The target is an RNA polymerase sigma factor 54 DNA-binding domain-containing protein from Gammaproteobacteria.

Target sequence: MFFSSKVRTLGGGNCSSIVIKSFIKKIINTENHDKPFSDIQISSILNKQGLKVARRTVAKYREEMGFLSSSMRKKNYKLTFKGN

Starting antibody Fv, with each chain numbered sequentially: VH: EVQLVESGGGLVQPGGSLRLSCAASGFTFSDYYMSWVRQAPGKGLEWVANIYSDGSSTYYLDSLKGRFTISRDNAKNSLYLQMNSLRAEDTAVYYCARGFDNYGRRAQPWGQGTLVTVSS VL: DIQMTQSPSSLSASVGDRVTITCRASQGIIDELAWYQQKPGKAPKLLLYAASILGSGVPSRFSGSGSGTDFTLTISSLQPEDFATYYCQQRFSAPYTFGQGTKVEIK

This is the structural model for those sequences.
């Protein structure tokens, strides 16, 4: 299953935007809940994979997809674990 | 409890101006992007503008750019829409909406809306 | 801009019916689609986001599917409180366009 990694196979949208958002979502969904990745760390991970993206763009895409800042994610992970 | 309350709507003549406000409470306002969405009477929903948590990154519906300005004051937990050079087609209920939360709340709060009527 | 087309524009149904509403994007949006319910005189209420994830407090009779360009909202057994107008919205890129709406009425 790799149609999501083929940027031009989805029939629309900005190719780098599709790929970058998909990776940001994957990184956050699999992050260590004790040490969530900051926006600069996510940017660094993406740049190492050849996806040139600024921290500010990571932050905007993260907000669009409904993910909070790393500090707020860390707090929310603790509440979900402890409260139930 | 999360609340969004719009205000500042009313009757205005074509060419006039209004400033809408949205007061937020019950969440950390500065963590979320905010939106304005409008609905003309009897019509569907139309996205107007977004402002991101940094307070300076903005997007607008192309036809409104230059007439409408979205802004926020994170210290006052408030979102604004400055509307200039109003036209009859701007008549609508204007809603503010918070960006949605993927975590335990899985919600997107909306305000009740404020009516703007642009008529001679 | 990404155009969102809902089908049908309106429908009549009875309590207990299975209702299906479709939404098509003019270009790929992955799963960045939300569904809203709106009753007269009220603000829209989020039903689903990311195409298939239920919002908080939304009954399990609502479900969503799809990815790419073709998306579906299903109400498995229509209830009296479900008579409303339903909107899809793509949240992939600005402008974050809505579909034109689908009005679900009592038969």

All structures and binding effects described here are computed predictions, not experimental measurements.

Is VH D31E + VH Y103W favourable or unfavourable for predicted binding, compared with the starting design?

Result: Favourable, by a large margin. VH D31 only grazes target L68 and M72, whereas glutamate hydrogen-bonds to the backbone and side chain of target S69 and rests against M72. Its extra methylene probably supplies the reach. VH Y103 lies against target F67, L68, R73 and Y77, while the larger tryptophan settles on N76 and Y77. Elsewhere, VH Y33 gains a backbone hydrogen bond to target E63, VH T28 meets target M72, and VH Y59 meets target K60. The changes arrive together, so the gain cannot be divided between them here. This candidate becomes the working design.

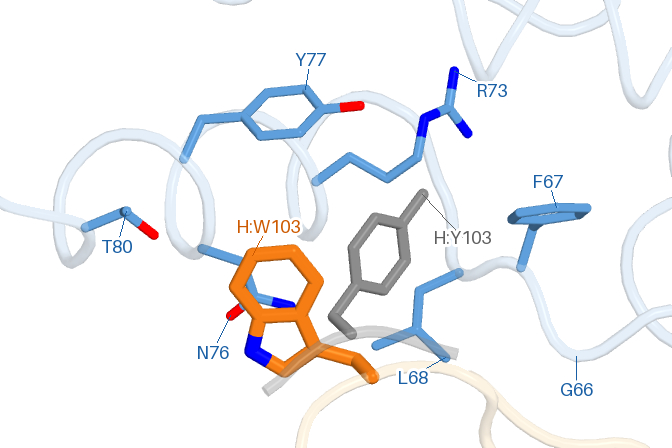
VH Y103W, with the old side chain in gray, the new one in orange, and target residues including F67, L68, N76 and Y77 in blue. Throughout, dashed lines are the polar contacts of just the one model drawn; only those that persist from model to model count as bonds in the text.

Where does a candidate with VH E31D + VH S57D stand relative to the working design?

Result: Far behind it in predicted binding. No reliable bound arrangement emerges, so the new contacts are unknown. The first change shortens the side chain that bonds to target S69, and the second puts an acid where serine only brushes target R56. Opposite charges might attract there, but nothing shows that they meet. Neither change is kept.

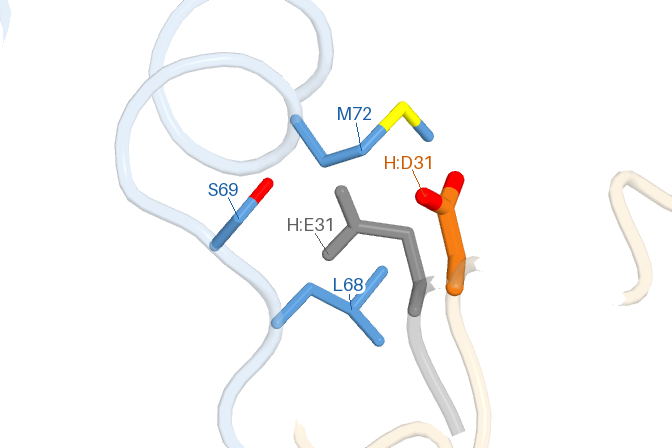
VH E31D beside target L68, S69 and M72.

Were the binder to carry VH D101L, how would it fare against the working design?

Result: It is predicted to bind better. The aspartate in CDR-H3 makes only glancing contact with target G66 and L68, while leucine packs against L68. A nonpolar side chain plausibly suits this neighbour better than a carboxylate, which is costly to withdraw from water without a polar partner. The change joins the working design.

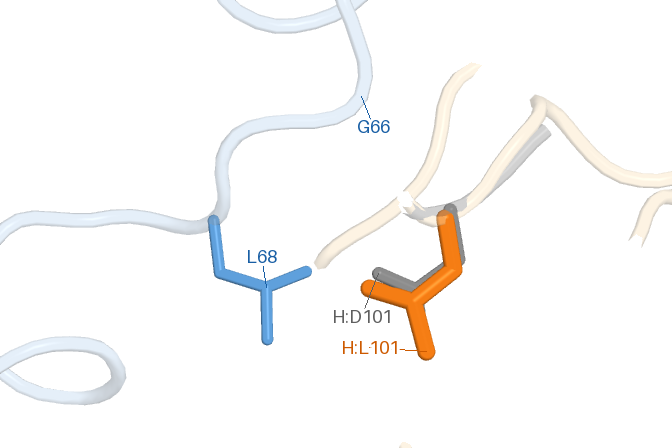
VH D101L beside target G66 and L68.

A colleague thinks VH S56G + VL I30V would bind more poorly than the working design. Do the predictions agree?

Result: No, it is predicted to bind more strongly. VH S56 has no lasting target contact, and glycine there just brushes target R56. At VL 30, valine sits against target I18 as isoleucine does. These small differences do not explain the gain, although glycine may let CDR-H2 turn more comfortably. Both changes are carried forward, with their separate effects unknown.

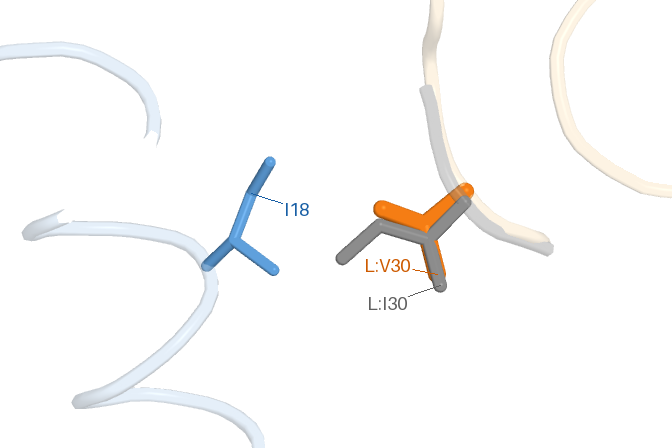
VL I30V beside target I18.

Is VH T28P + VL Y96T favourable or unfavourable for binding, compared with the working design?

Result: Strongly unfavourable, as modelled. VL Y96 in CDR-L3 hydrogen-bonds to target E64, and threonine makes no steady contact, presumably because its hydroxyl cannot reach as far. Proline at VH 28 sits more closely against target M72, and VH N102 gains a hydrogen bond to the backbone of target M65 and contact with target F67. Those additions do not compensate. The lost tyrosine bond is a plausible cause, though proline could also strain CDR-H1. The working design stays as it is.

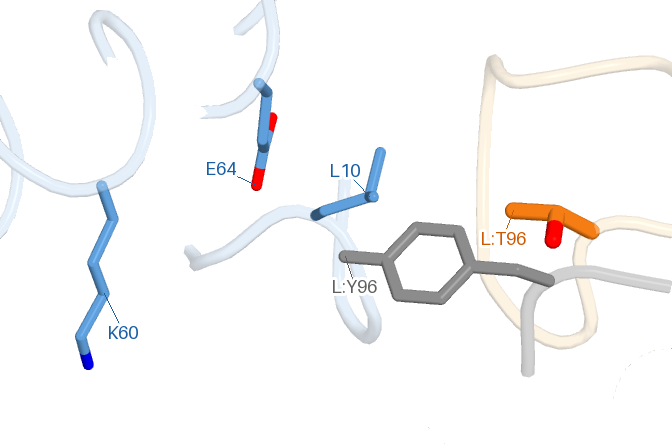
VL Y96T with target L10, K60 and E64.

Where does VH T28E place the binder relative to the working design?

Result: About level with it in predicted binding. Glutamate lies against target M72, which threonine hardly reaches, and VL F92 picks up contact with target N14. Extra contact from this part of CDR-H1 seems to be worth little, perhaps because methionine offers the new charge no partner. The change is not adopted.

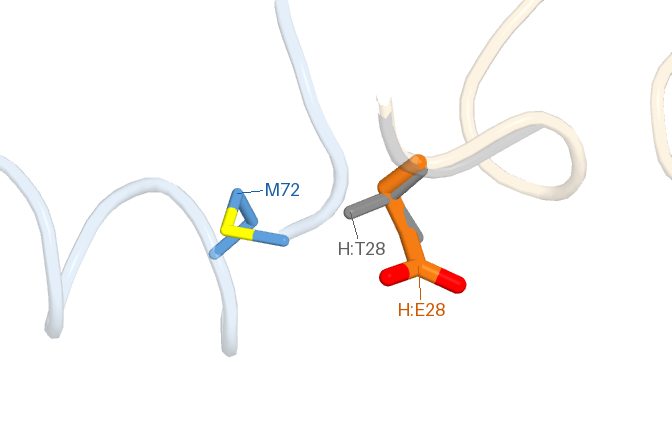
VH T28E beside target M72.

If the binder carried VH E31F + VH F100M, how would it compare with the working design?

Result: It is expected to bind far worse. Phenylalanine at VH 31 keeps the contact with target M72 but loses both hydrogen bonds to target S69, which its ring cannot form. At VH 100, methionine skims target E63, M65 and G66 just as phenylalanine does. The visible loss points to VH 31, though a cost at VH 100 cannot be excluded. Both changes are dropped.

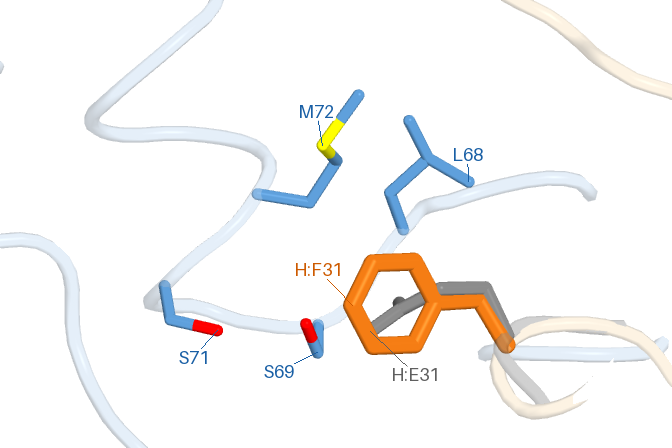
VH E31F with target L68, S69, S71 and M72.

Is it true or false that VH Y59W + VH F100L binds more poorly than the working design?

Result: True in the prediction, and by a wide margin. Tryptophan at VH 59 still lies against target K60, and leucine at VH 100 keeps the same faint contacts with target E63, M65 and G66. The binder shifts on the target, however. The local contacts do not account for the loss; one possibility is that the original rings help hold the loops in shape. The working design is retained.

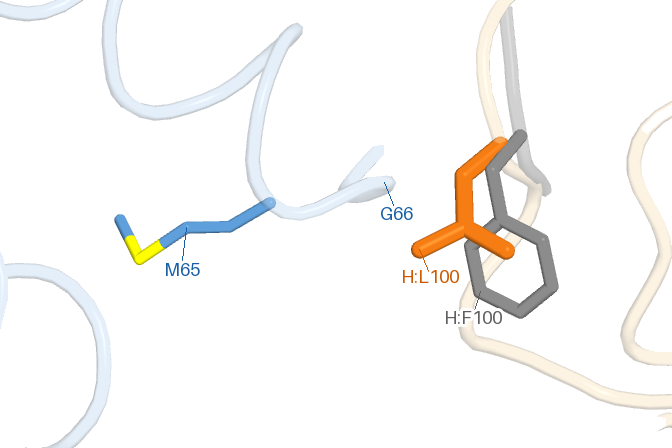
VH F100L beside target M65 and G66.

Relative to the working design, is VL V30G + VL D31Y favourable or unfavourable for binding?

Result: Very unfavourable, according to the prediction. The candidate cannot be placed on the target with confidence, so any explanation rests on the old CDR-L1 contacts. Glycine removes the nonpolar side chain that covers target I18 and may loosen the loop. Tyrosine replaces an acid at the edge of target K25 with a bulky neutral ring. Either could do harm, and neither is kept.

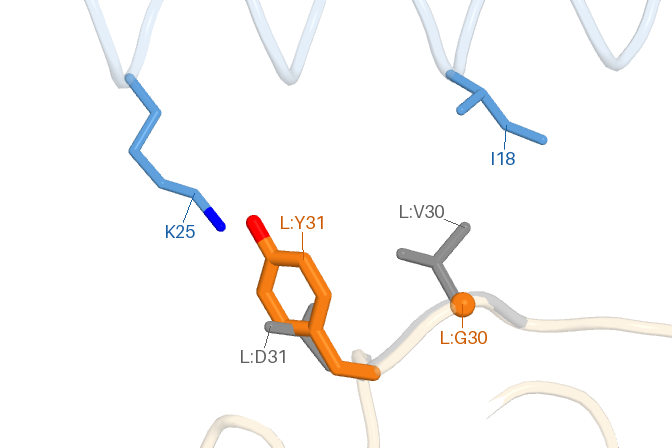
VL V30G + VL D31Y, laid onto the working design's pose, with target I18 and K25.

Where does a candidate with VH A107S stand against the working design?

Result: Roughly level in computed binding. Neither alanine nor serine at this CDR-H3 position keeps any contact with the target. Adding a small hydroxyl away from the interface apparently matters little, and the working design keeps alanine.

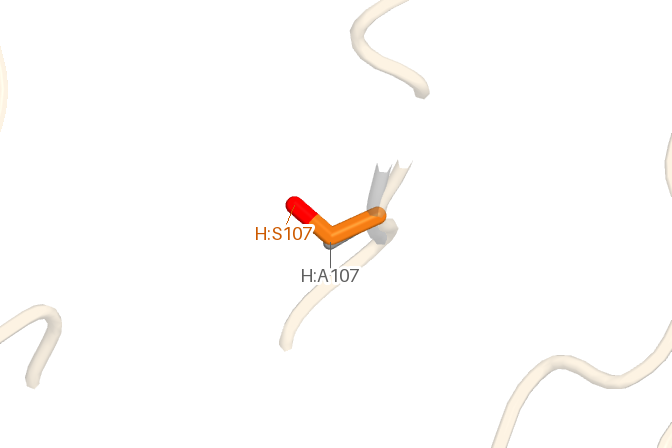
VH A107S, with no target residue close enough to be drawn.

Were the binder to carry VH Y59S + VL Y96R, how would it fare relative to the working design?

Result: It is predicted to bind worse. Arginine at VL 96 replaces the hydrogen bond to target E64 with a salt bridge and close packing, while serine at VH 59 gives up the tyrosine's contact with target K60. VH S57 now meets that lysine, and VH N102 bonds to the backbone of target M65. Losing the ring along the lysine's aliphatic stem may outweigh these gains, or burying arginine may cost more than its salt bridge returns. The pair cannot distinguish these explanations, and it is set aside.

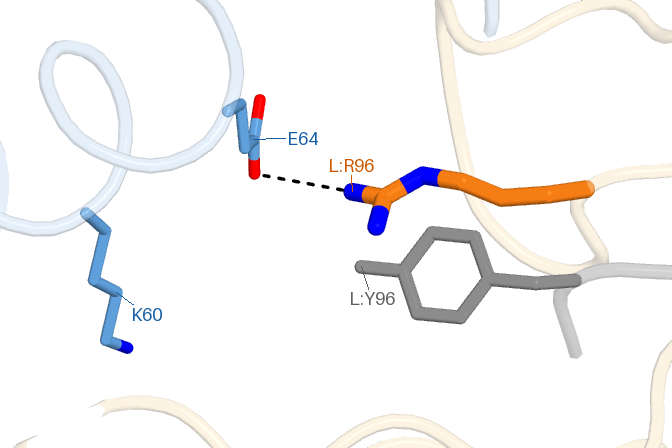
VL Y96R with target K60 and E64.

Would VH Y33P + VL Y49G bind more poorly than the working design, or at least as well?

Result: Much more poorly, as predicted. VH Y33 lies across target E63 and E64 and hydrogen-bonds to E63 through its own backbone. Proline, which has neither an aromatic ring nor a backbone NH, keeps only the packing against target E63. VL 49 is a framework position with no steady target contact before or after, though glycine there could weaken support for nearby loops. A new hydrogen bond from VL Q27 to target N14 and packing of VL F92 against target K21 do not make up the difference. Neither change goes forward.

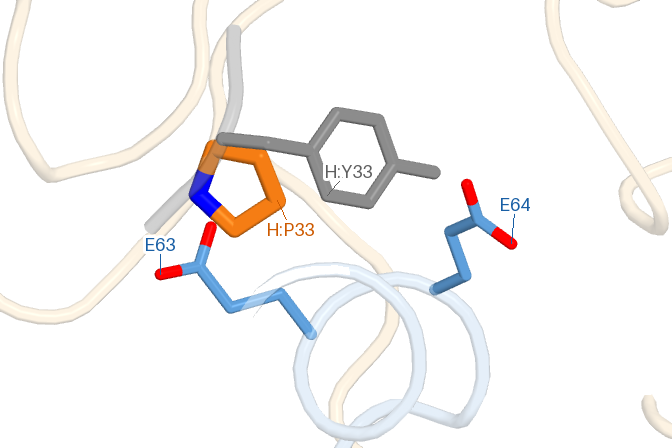
VH Y33P beside target E63 and E64.

Is VH Y52M + VL E32Y favourable or unfavourable when added to the working design?

Result: Highly unfavourable for predicted binding. VH Y52 rests against target K60, E63 and E64 and hydrogen-bonds to E64, whereas methionine touches only E63. Tyrosine at VL 32 contacts target K21 and M65 but forfeits the glutamate's salt bridge to K21. The backbone bond from VH Y33 to target E63 and the salt bridge from VH D54 to target R56 also disappear. With polar contacts lost on both chains, either change may be responsible, and both are discarded.

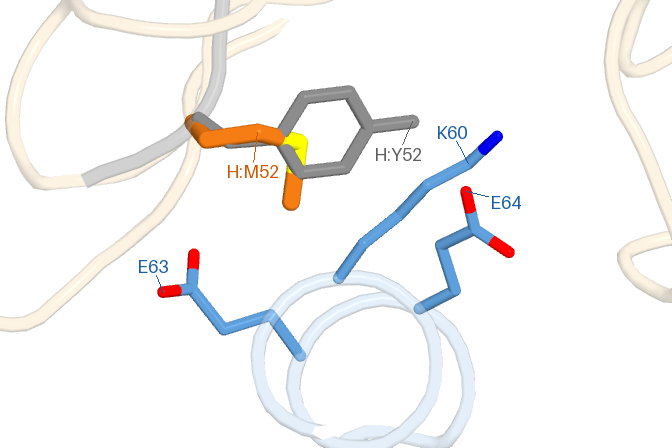
VH Y52M with target K60, E63 and E64.

Where does VH Y52D + VH F100V leave the binder relative to the working design?

Result: Far behind in predicted binding, with no dependable model of the complex. Aspartate removes the ring and hydroxyl at VH 52 and would bring a negative charge near target E63 and E64, so repulsion is a reasonable inference. VH F100 touches the target only lightly, but a branched valine could alter CDR-H3. The working design is unchanged.

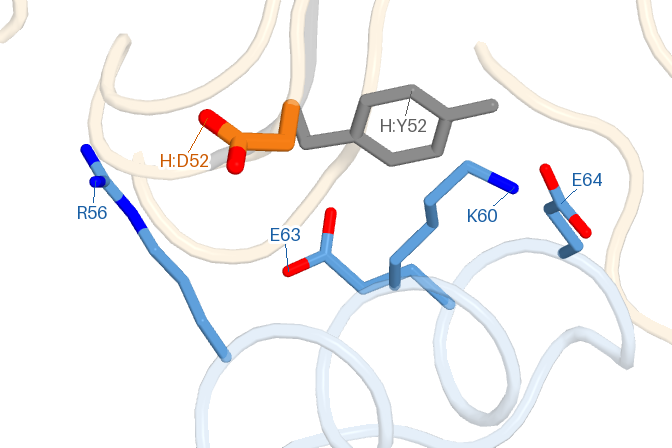
VH Y52D, laid onto the working design's pose, with target R56, K60, E63 and E64.

Were the binder to carry VH E31D alone, how would it fare against the working design?

Result: It is expected to bind worse. Aspartate keeps the charge but loses both hydrogen bonds to target S69, and only grazes target E63, L68, S69 and M72. This isolated change shows that glutamate contributes in its own right, probably through its greater reach. VH E31 stays.

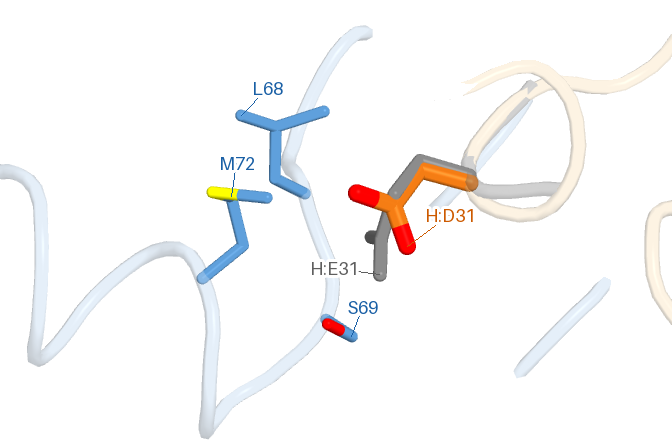
VH E31D with target L68, S69 and M72.

The best design overall carries VH D31E + VH S56G + VH D101L + VH Y103W + VL I30V. It is predicted to bind far better than the starting design, and its interface is modelled with confidence.

Final sequence: VH: EVQLVESGGGLVQPGGSLRLSCAASGFTFSEYYMSWVRQAPGKGLEWVANIYSDGGSTYYLDSLKGRFTISRDNAKNSLYLQMNSLRAEDTAVYYCARGFLNWGRRAQPWGQGTLVTVSS VL: DIQMTQSPSSLSASVGDRVTITCRASQGIVDELAWYQQKPGKAPKLLLYAASILGSGVPSRFSGSGSGTDFTLTISSLQPEDFATYYCQQRFSAPYTFGQGTKVEIK

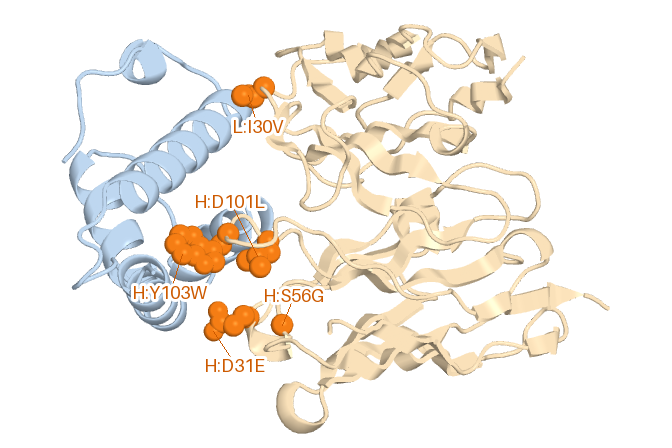
The whole final complex, with the target in pale blue, the binder in pale orange, and side chains that differ from the start as orange spheres.

The predictions favour a binder that surrounds target K60, E63 and E64 with tyrosines. VH Y33, VH Y52 and VH Y59 supply packing, while VH Y52 and VL Y96 hydrogen-bond to target E64, and VH S53 and the VH Y33 backbone bond to target E63. Acids suit positions with a definite partner: VH D54 for target R56, VL E32 for target K21, and a glutamate at VH 31 long enough to reach target S69.

Nonpolar patches favour leucine at VH 101, joining VH Y32 on target L68, and VL V30 with VL F92 on target I18. VH N102 pairs its backbone with target G66, and VH W103 covers target N76, Y77 and T80. That tryptophan, VH G56 and VL V30 are supported only as members of paired changes.

The predictions argue against shortening VH E31 or removing its hydrogen bonding. They also disfavour candidates that replace the tyrosines around target K60 to E64, VH F100 or VL E32, or that strip the side chain from VL 30, although this evidence too comes from pairs. Changes at VH 28 and VH 107 bring no predicted gain. The favoured course is to preserve the existing polar network and match each new side chain's length and polarity to the target surface it faces.